User: Which surface does this 80-residue minibinder cover on its target, an ACT domain-containing protein from Alphaproteobacteria?

Target sequence: MTTFTPRPTTNDNFTSSVHYAVTADAHPGALPRVLELFARRGITPDLVKVSKYRSPAFTDDNLAIDIHVSGLSDQEQDIIRQNLAIQVTVQQVRDEVFIGRQKNRQNSPAKLVS

Starting binder: NPAEEAREDRIFARMIAAVERFLANPGAGYYEFRDGRSRLELRRDEDGVRIEIAYDDRSSFRLSLRFLLEAVELLLRAPQ

Predicted structure:
């Protein structure tokens, strides 16, 4: 029986990308260590966003570091997530994979109301 | 290549000065700087300041990385 639904074996014009959402201490060493993981692997992110925000649970500020990367294999995606999560300044890492994005490269300028 | 490095240093200095002016003006809500293939976006809202950098090819990544690291360091030193 079953072979169940394998992941789609679709084979065409899909691009995949990963969004890593990293919550880190608002500390000068946090961002450099995060970015070094990608640089050591020769990976150029498509987009990096950094926000300094107040944590709702505490009075201290945190950094939210969002990194979007295309073209990683499933294994690379998981290795990078694990290496991000073990860093001393990193409190949490979440990753989401997107498939089938439109071909337009989106650099939506700030969603400023306009 | 020294000439290219000098040009990159001038672009870097201009971008850092823009971040400094943005942080020094609490009324500034938005700023955008673009240099060819890289974009910098700064936003301020009630919860904090956001810095976004996007690249469209690998050759601009090294300048953008250097800038992002320095800009975030300035942001961390200017608490609100």
């Amino acid at each position: 029986m079953t072979t169940f639904t394998p992941r789609p074996t679709t084979n065409d014009n899909f691009t995949s990308s990963v969004h890593y959402a990293v919550t880190a201490d608002a500390h000068p060493g946090a961002l450099p260590r995060v970015l070094e993981l990608f640089a050591r692997r020769g990976i150029t992110p498509d987009l990096v966003k950094v926000s300094k925000y107040r944590s709702p649970a505490f009075t201290d500020d945190n950094l939210a570091i969002d990194i979007h990367v295309s073209g990683l294999s499933d294994q690379e995606q998981d290795i990078i997530r694990q290496n991000l999560a073990i860093q001393v300044t990193v409190q949490q890492v979440r990753d989401e994979v997107f498939i089938g994005r439109q071909k337009n490269r989106q650099n939506s300028p700030a969603k400023l109301v306009s | 290549n020294p000439a290219e490095e000098a040009r990159e240093d001038r672009i870097f200095a201009r971008m850092i000065a823009a971040v400094e002016r943005f942080l020094a003006n609490p009324g500034a809500g938005y700023y955008e700087f673009r240099d060819g293939r890289s974009r910098l976006e700064l936003r301020r809202d009630e919860d904090g300041v956001r810095i976004e950098i996007a690249y469209d090819d690998r050759s601009s990544f090294r300048l953008s990385l250097r800038f992002l690291l320095e800009a975030v360091e300035l942001l961390l030193r200017a608490p609100q």

Advisor: It covers a strand edge and the nonpolar patch beside it. The binder's third strand pairs with target V48, V50 and K52 through backbone hydrogen bonds, while its second helix lies against target P28, L31, P32 and L35. Every structure and outcome here is computed, and none is measured.

User: Call the best design so far the parent. Binder Y55, on the third strand, rests against target P45 and D46. Would Y55→I bind any differently?

Advisor: No, predicted binding is essentially the same, so the parent stays. I55 loses the side-chain packing but makes a backbone hydrogen bond with target D46, which may compensate.

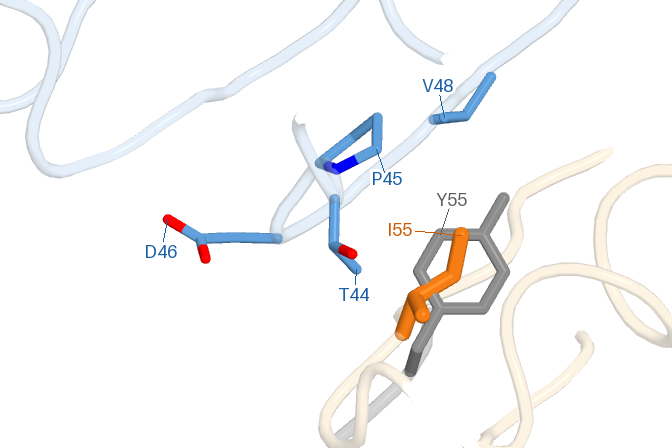
Y55→I near target P45 and D46, with the old side chain gray, the new one orange and target residues blue. Here and below, any dashes link polar atoms that lie close in one sampled model; the text counts only contacts that most of the models share.

User: On that strand, R50 touches target S51, and E52 target L47 and K49. Helix residue L69 meets target L31 and P32. True or false: R50→K, E52→F and L69→M together strengthen binding.

Advisor: False; predicted binding is far weaker, with no reliable placement on the target. Losing an acid beside target K49 could matter, but the three changes cannot be separated.

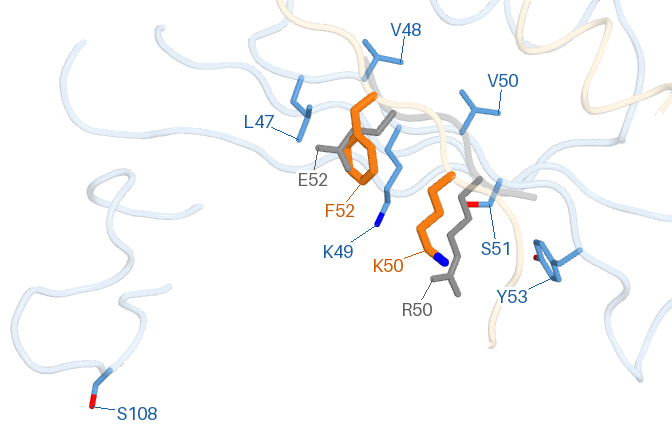
E52→F and R50→K near target L47, K49 and S51.

User: Would Y30→F, E52→K and F61→L hurt the binder's grip? Y30, on the first strand, has no lasting contact; E52 lies against target L47 and K49, and helix residue F61 against target T44 and P45.

Advisor: Yes, they are expected to weaken it, and the binding geometry becomes uncertain. The new lysine might repel target K49, and leucine offers less surface than phenylalanine.

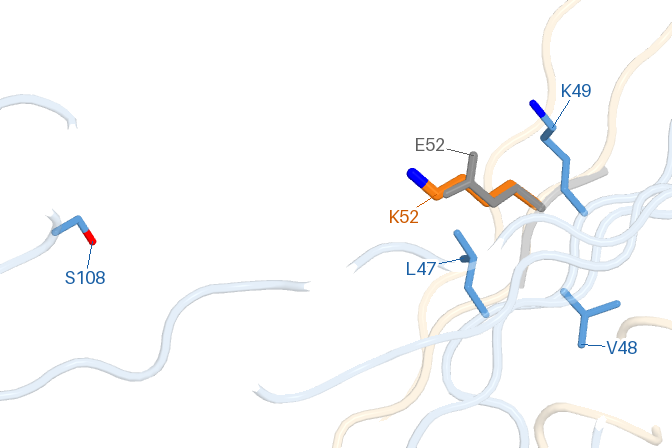
E52→K near target L47 and K49.

User: Suppose R39→K, I51→V and E52→L are introduced. R39, on the second strand, makes no regular contact, I51 pairs with target V50, and E52 touches target L47 and K49. What happens?

Advisor: Binding would probably weaken greatly, and no dependable complex emerges. E52 is replaced again, which makes it a suspect, although the smaller V51 could also loosen the binder's core.

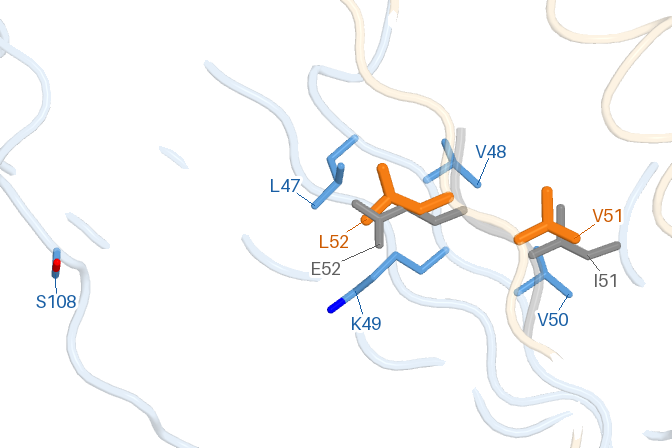
E52→L and I51→V near target L47, K49 and V50.

User: L75, late in the second helix, packs against target K52 and hydrogen-bonds to it through the backbone. With L75→E, is this a poorer binder?

Advisor: Yes, a far poorer one in the predictions, with no trustworthy docked position. An acid near lysine looks attractive, but this site probably needs leucine's nonpolar shape against the lysine's carbon chain.

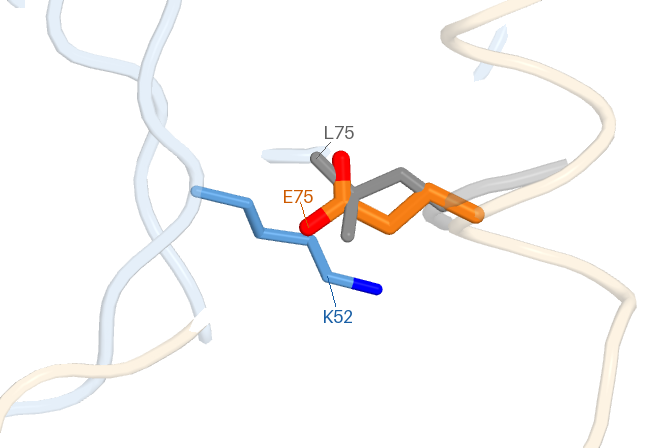
L75→E beside target K52.

User: G48, on the third strand, grazes target K52, and helix residue S64 has no stable contact. How does binding shift, if at all, with G48→R and S64→M?

Advisor: It shifts upward in the predictions, and this variant becomes the parent. R48 lies against target S51 and Y53, while M64 brushes target P45 and V48. Arginine's reach plausibly covers surface that glycine leaves bare, though this variant cannot divide the credit. Binder R50 also ends up close to target K49, a like charge.

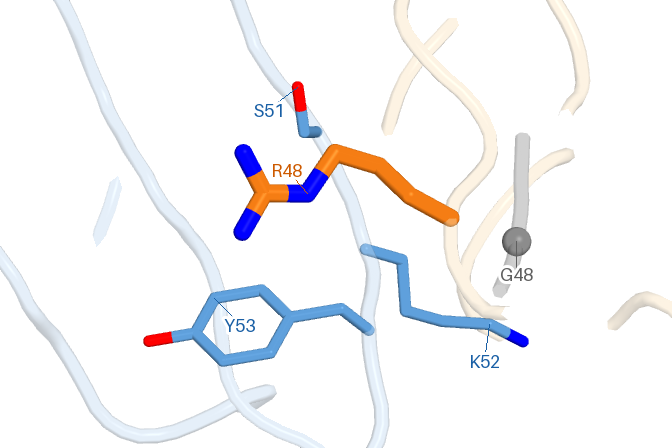
G48→R near target S51, K52 and Y53.

User: Binder loop residue D47 skims target K52, Y53 and R54; E52 meets target L47 and K49, and L75 target K52. Would D47→N, E52→M and L75→K bind differently from the parent?

Advisor: Yes, far more weakly by prediction, without a settled position on the target. Removing two acids and adding a lysine probably suits this basic stretch poorly, and L75's packing is also at stake.

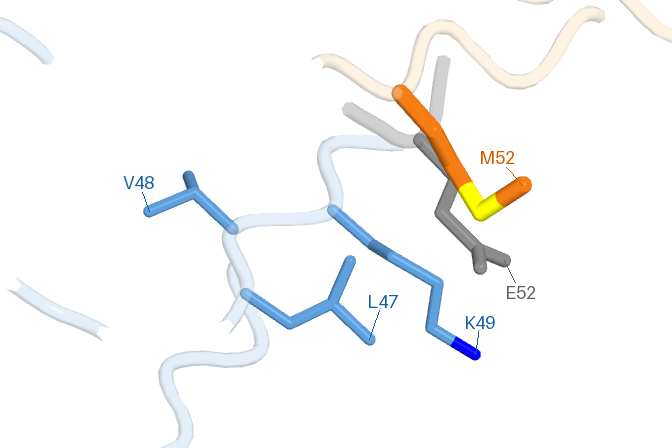
E52→M near target L47 and K49.

User: R48 rests on target S51 and Y53, and L75 on target K52. True or false: R48→K with L75→K strengthens binding.

Advisor: False; computed binding falls sharply, and the complex cannot be placed reliably. Both charges have now fared badly at binder position 75, which suggests the loss of leucine matters. The effect of K48 alone is unknown.

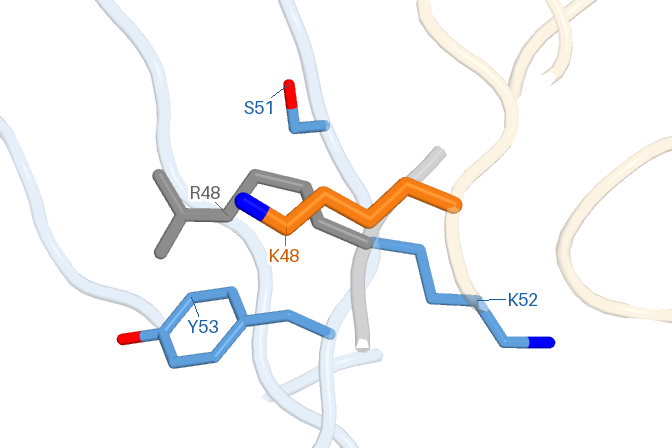
R48→K near target S51, K52 and Y53.

User: R50 touches target S51 and K49, close to the latter's positive charge. Would R50→Q hurt the grip?

Advisor: No, it is predicted to improve it, and the change is carried forward. Q50 still packs against target K49. Being neutral, it likely keeps that contact without the repulsion.

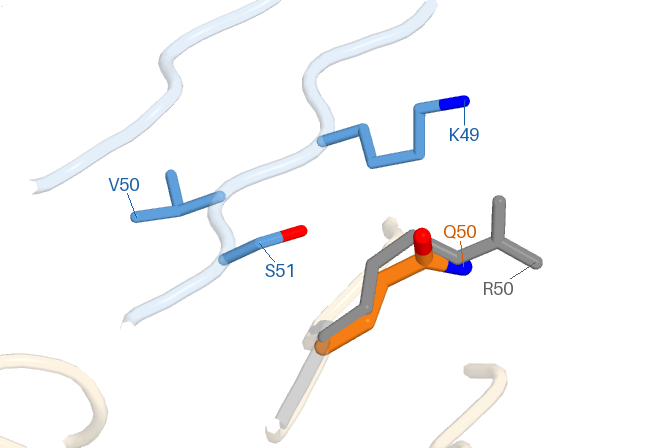
R50→Q beside target K49 and S51.

User: Suppose R39→Y, A54→V and F61→L are introduced. R39 grazes target L47, strand residue A54 packs against it, and F61 covers target T44 and P45. What happens?

Advisor: Binding would probably weaken, so the parent stays. Y39 has no lasting contact, V54 still meets target L47, and L61 keeps target T44 but loses P45. Both variants containing L61 do worse, hinting that the ring is useful, though neither isolates it.

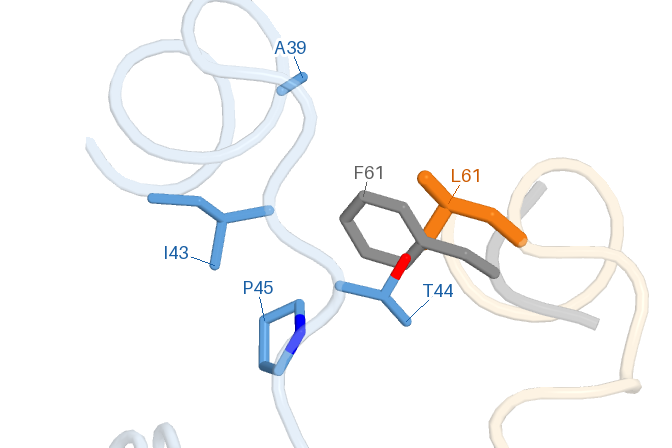
F61→L near target A39, T44 and P45.

User: F12, in the first helix, has no regular contact; V49 pairs with target K52; helix residue V72 touches target L31 and V50. Would F12→H, V49→I and V72→L make a poorer binder?

Advisor: No, a better one by prediction, and all three enter the parent. H12 stays off the interface and I49 keeps the backbone pairing. L72 now meets target P28, L31 and L63, while binder L75 picks up target V50 and R58 hydrogen-bonds to target T44. Leucine's longer reach may fill the nonpolar patch better, but the credit belongs to the set.

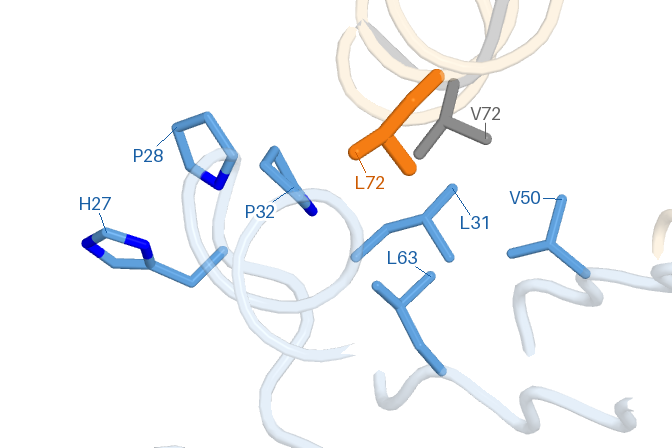
V72→L among target P28, L31, V50 and L63.

User: In this parent, Y55 only grazes target D46. How does binding shift with Y55→I now?

Advisor: It doesn't shift appreciably in the predictions, and Y55 stays. Isoleucine grazes the same residue, so this position appears to contribute little.

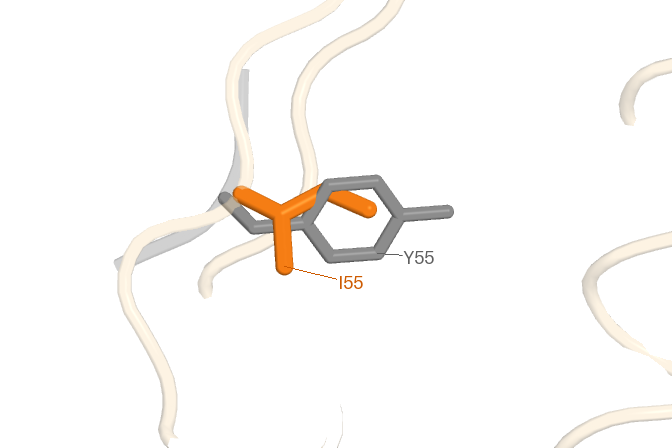
Y55→I, with no target residue close enough to draw.

User: S38, on the second strand, makes no consistent target contact. Would S38→T bind any differently?

Advisor: No, essentially no differently as modelled, so it is not kept. T38 also lies off the interface, where an extra methyl presumably matters little.

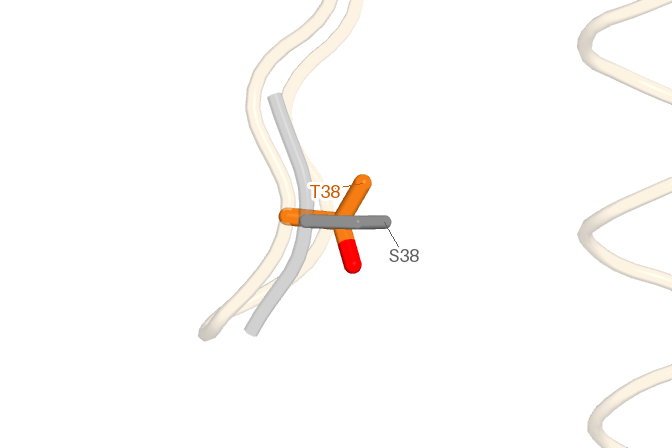
S38→T, with no target residue near enough to show.

User: I51 pairs with target V50 through its backbone. True or false: I51→F strengthens binding.

Advisor: False; predicted binding gets weaker. F51 keeps the pairing and adds packing on target V50, but binder M64 loses target V48 and L75 loses target V50. The bulky ring may nudge the helix away, costing more than it adds.

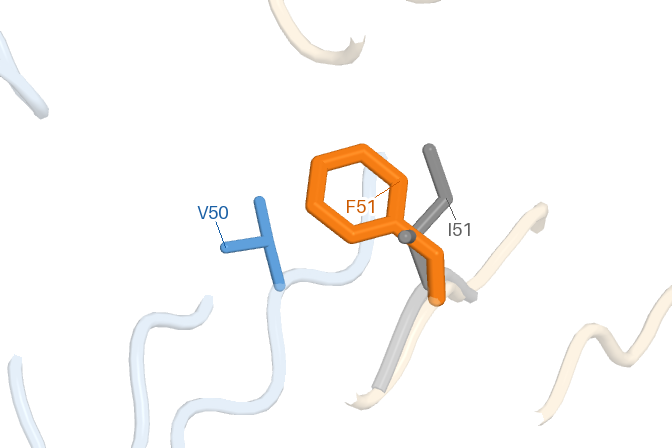
I51→F beside target V50, with the old binder laid onto the new pose.

User: I49 pairs with target K52, E52 touches target L47 and K49, and loop residue A78 hydrogen-bonds to target K52 through its backbone. Would I49→M, E52→D and A78→G hurt the grip?

Advisor: Yes, they are expected to weaken it greatly. M49 and G78 both lose their hydrogen bonds to target K52. D52 keeps target K49 and bonds to target S51, but leaves target L47. Loosening around target K52 is a plausible cause, and keeping an acid at binder position 52 does not rescue this combination.

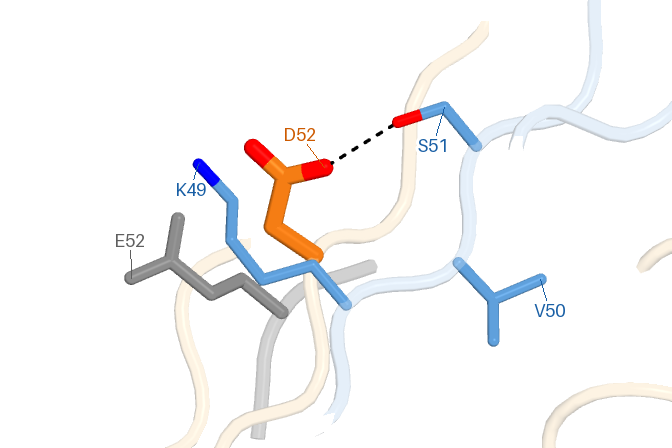
E52→D near target K49 and S51, with the old binder laid onto the new pose.

User: Suppose D47→F, R48→M and Q50→D are introduced. D47 skims target K52, Y53 and R54, R48 lies on target S51 and Y53, and Q50 on target K49. What happens?

Advisor: Binding would probably weaken. F47 gains a backbone hydrogen bond with target R54, and D50 forms a salt bridge with target K49 and a hydrogen bond to S51. M48 keeps target Y53 but loses S51. These contacts don't explain the decline well; losing arginine may outweigh the gains.

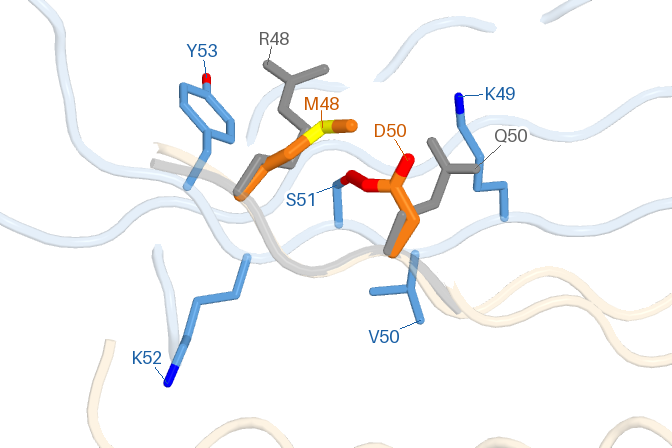
Q50→D and R48→M near target K49, S51 and Y53.

User: Suppose R48→G alone removes the side chain lying on target S51 and Y53. Is this a poorer binder?

Advisor: Yes, predicted to be far poorer. Glycine only brushes target K52 and Y53, and binder Q50, A54 and R58 lose contacts too, despite gains at I53 and Y55. This reversal isolates R48, which probably helps hold the strand in place.

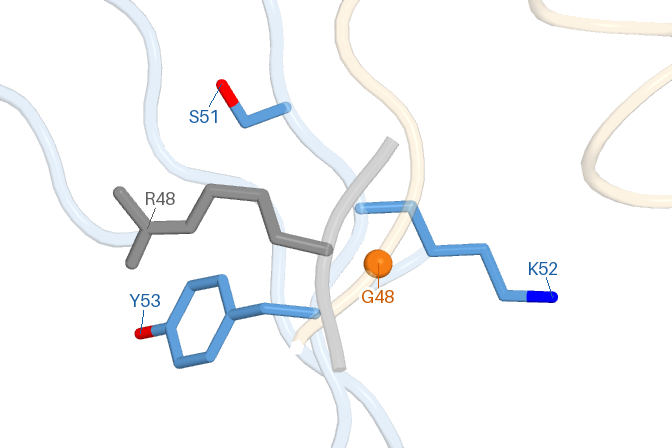
R48→G near target S51, K52 and Y53.

User: I53 pairs with target V48, L69 touches target P32, and L75 packs against target V50 and K52. How does binding shift with I53→V, L69→Q and L75→F?

Advisor: It shifts steeply downward in the predictions. V53 keeps the pairing, Q69 hardly reaches target P32, and F75 keeps its backbone hydrogen bond but loses the packing. Nonpolar character alone may be insufficient at binder position 75, although the other changes could share the blame.

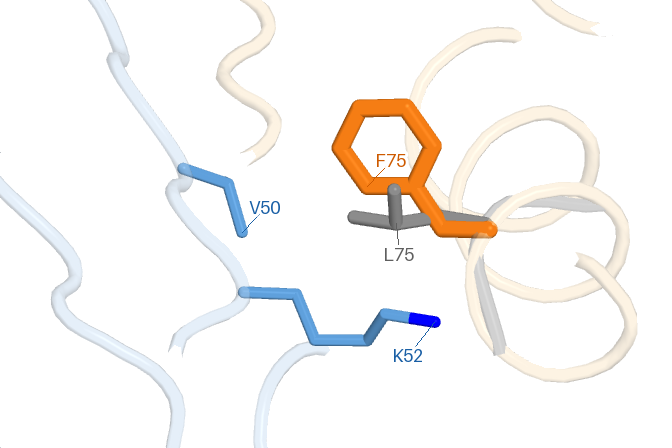
L75→F near target V50 and K52, with the old binder laid onto the new pose.

User: Which design is best overall?

Advisor: The parent carrying F12→H, G48→R, V49→I, R50→Q, S64→M and V72→L. It is predicted to bind far better than the starting design, and its interface is modelled with confidence.

Final binder: NPAEEAREDRIHARMIAAVERFLANPGAGYYEFRDGRSRLELRRDEDRIQIEIAYDDRSSFRLMLRFLLEALELLLRAPQ

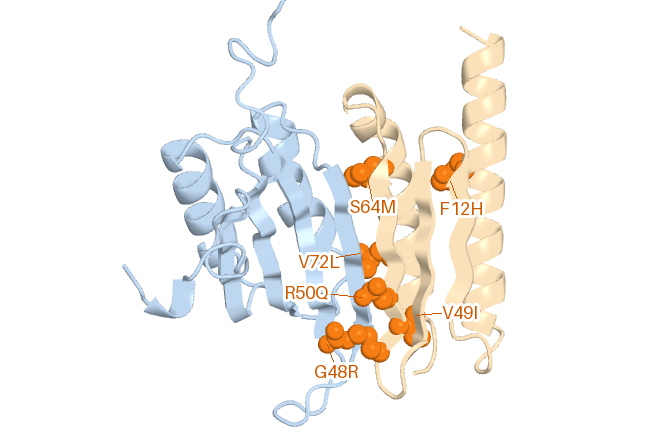
The whole final complex, with the target pale blue, the binder pale orange and side chains that differ from the start as orange spheres.

User: What does this target want from a binder?

Advisor: The predictions favor a paired strand backed by a nonpolar helix. Binder I49, I51 and I53 make backbone hydrogen bonds with target K52, V50 and V48. Along the helix, binder F61, M64, L65, L68, L69, L72 and L76 cover the adjoining patch, from target P45 across to P28.

Single changes give the firmest guidance: a long arginine at binder position 48 against target S51 and Y53, neutral glutamine at 50 beside target K49, isoleucine at 51, and leucine at 75 against target V50 and K52. Keeping E52 and F61 and choosing L72 also look favorable, but that evidence comes only from combined changes. Binder positions 38 and 55 tolerate the replacements tried.

The predictions argue against glycine at binder position 48, a positive charge at 50, a bulky ring at 51 and a charged side chain at 75, and against gaining a new contact at the expense of the surrounding packing.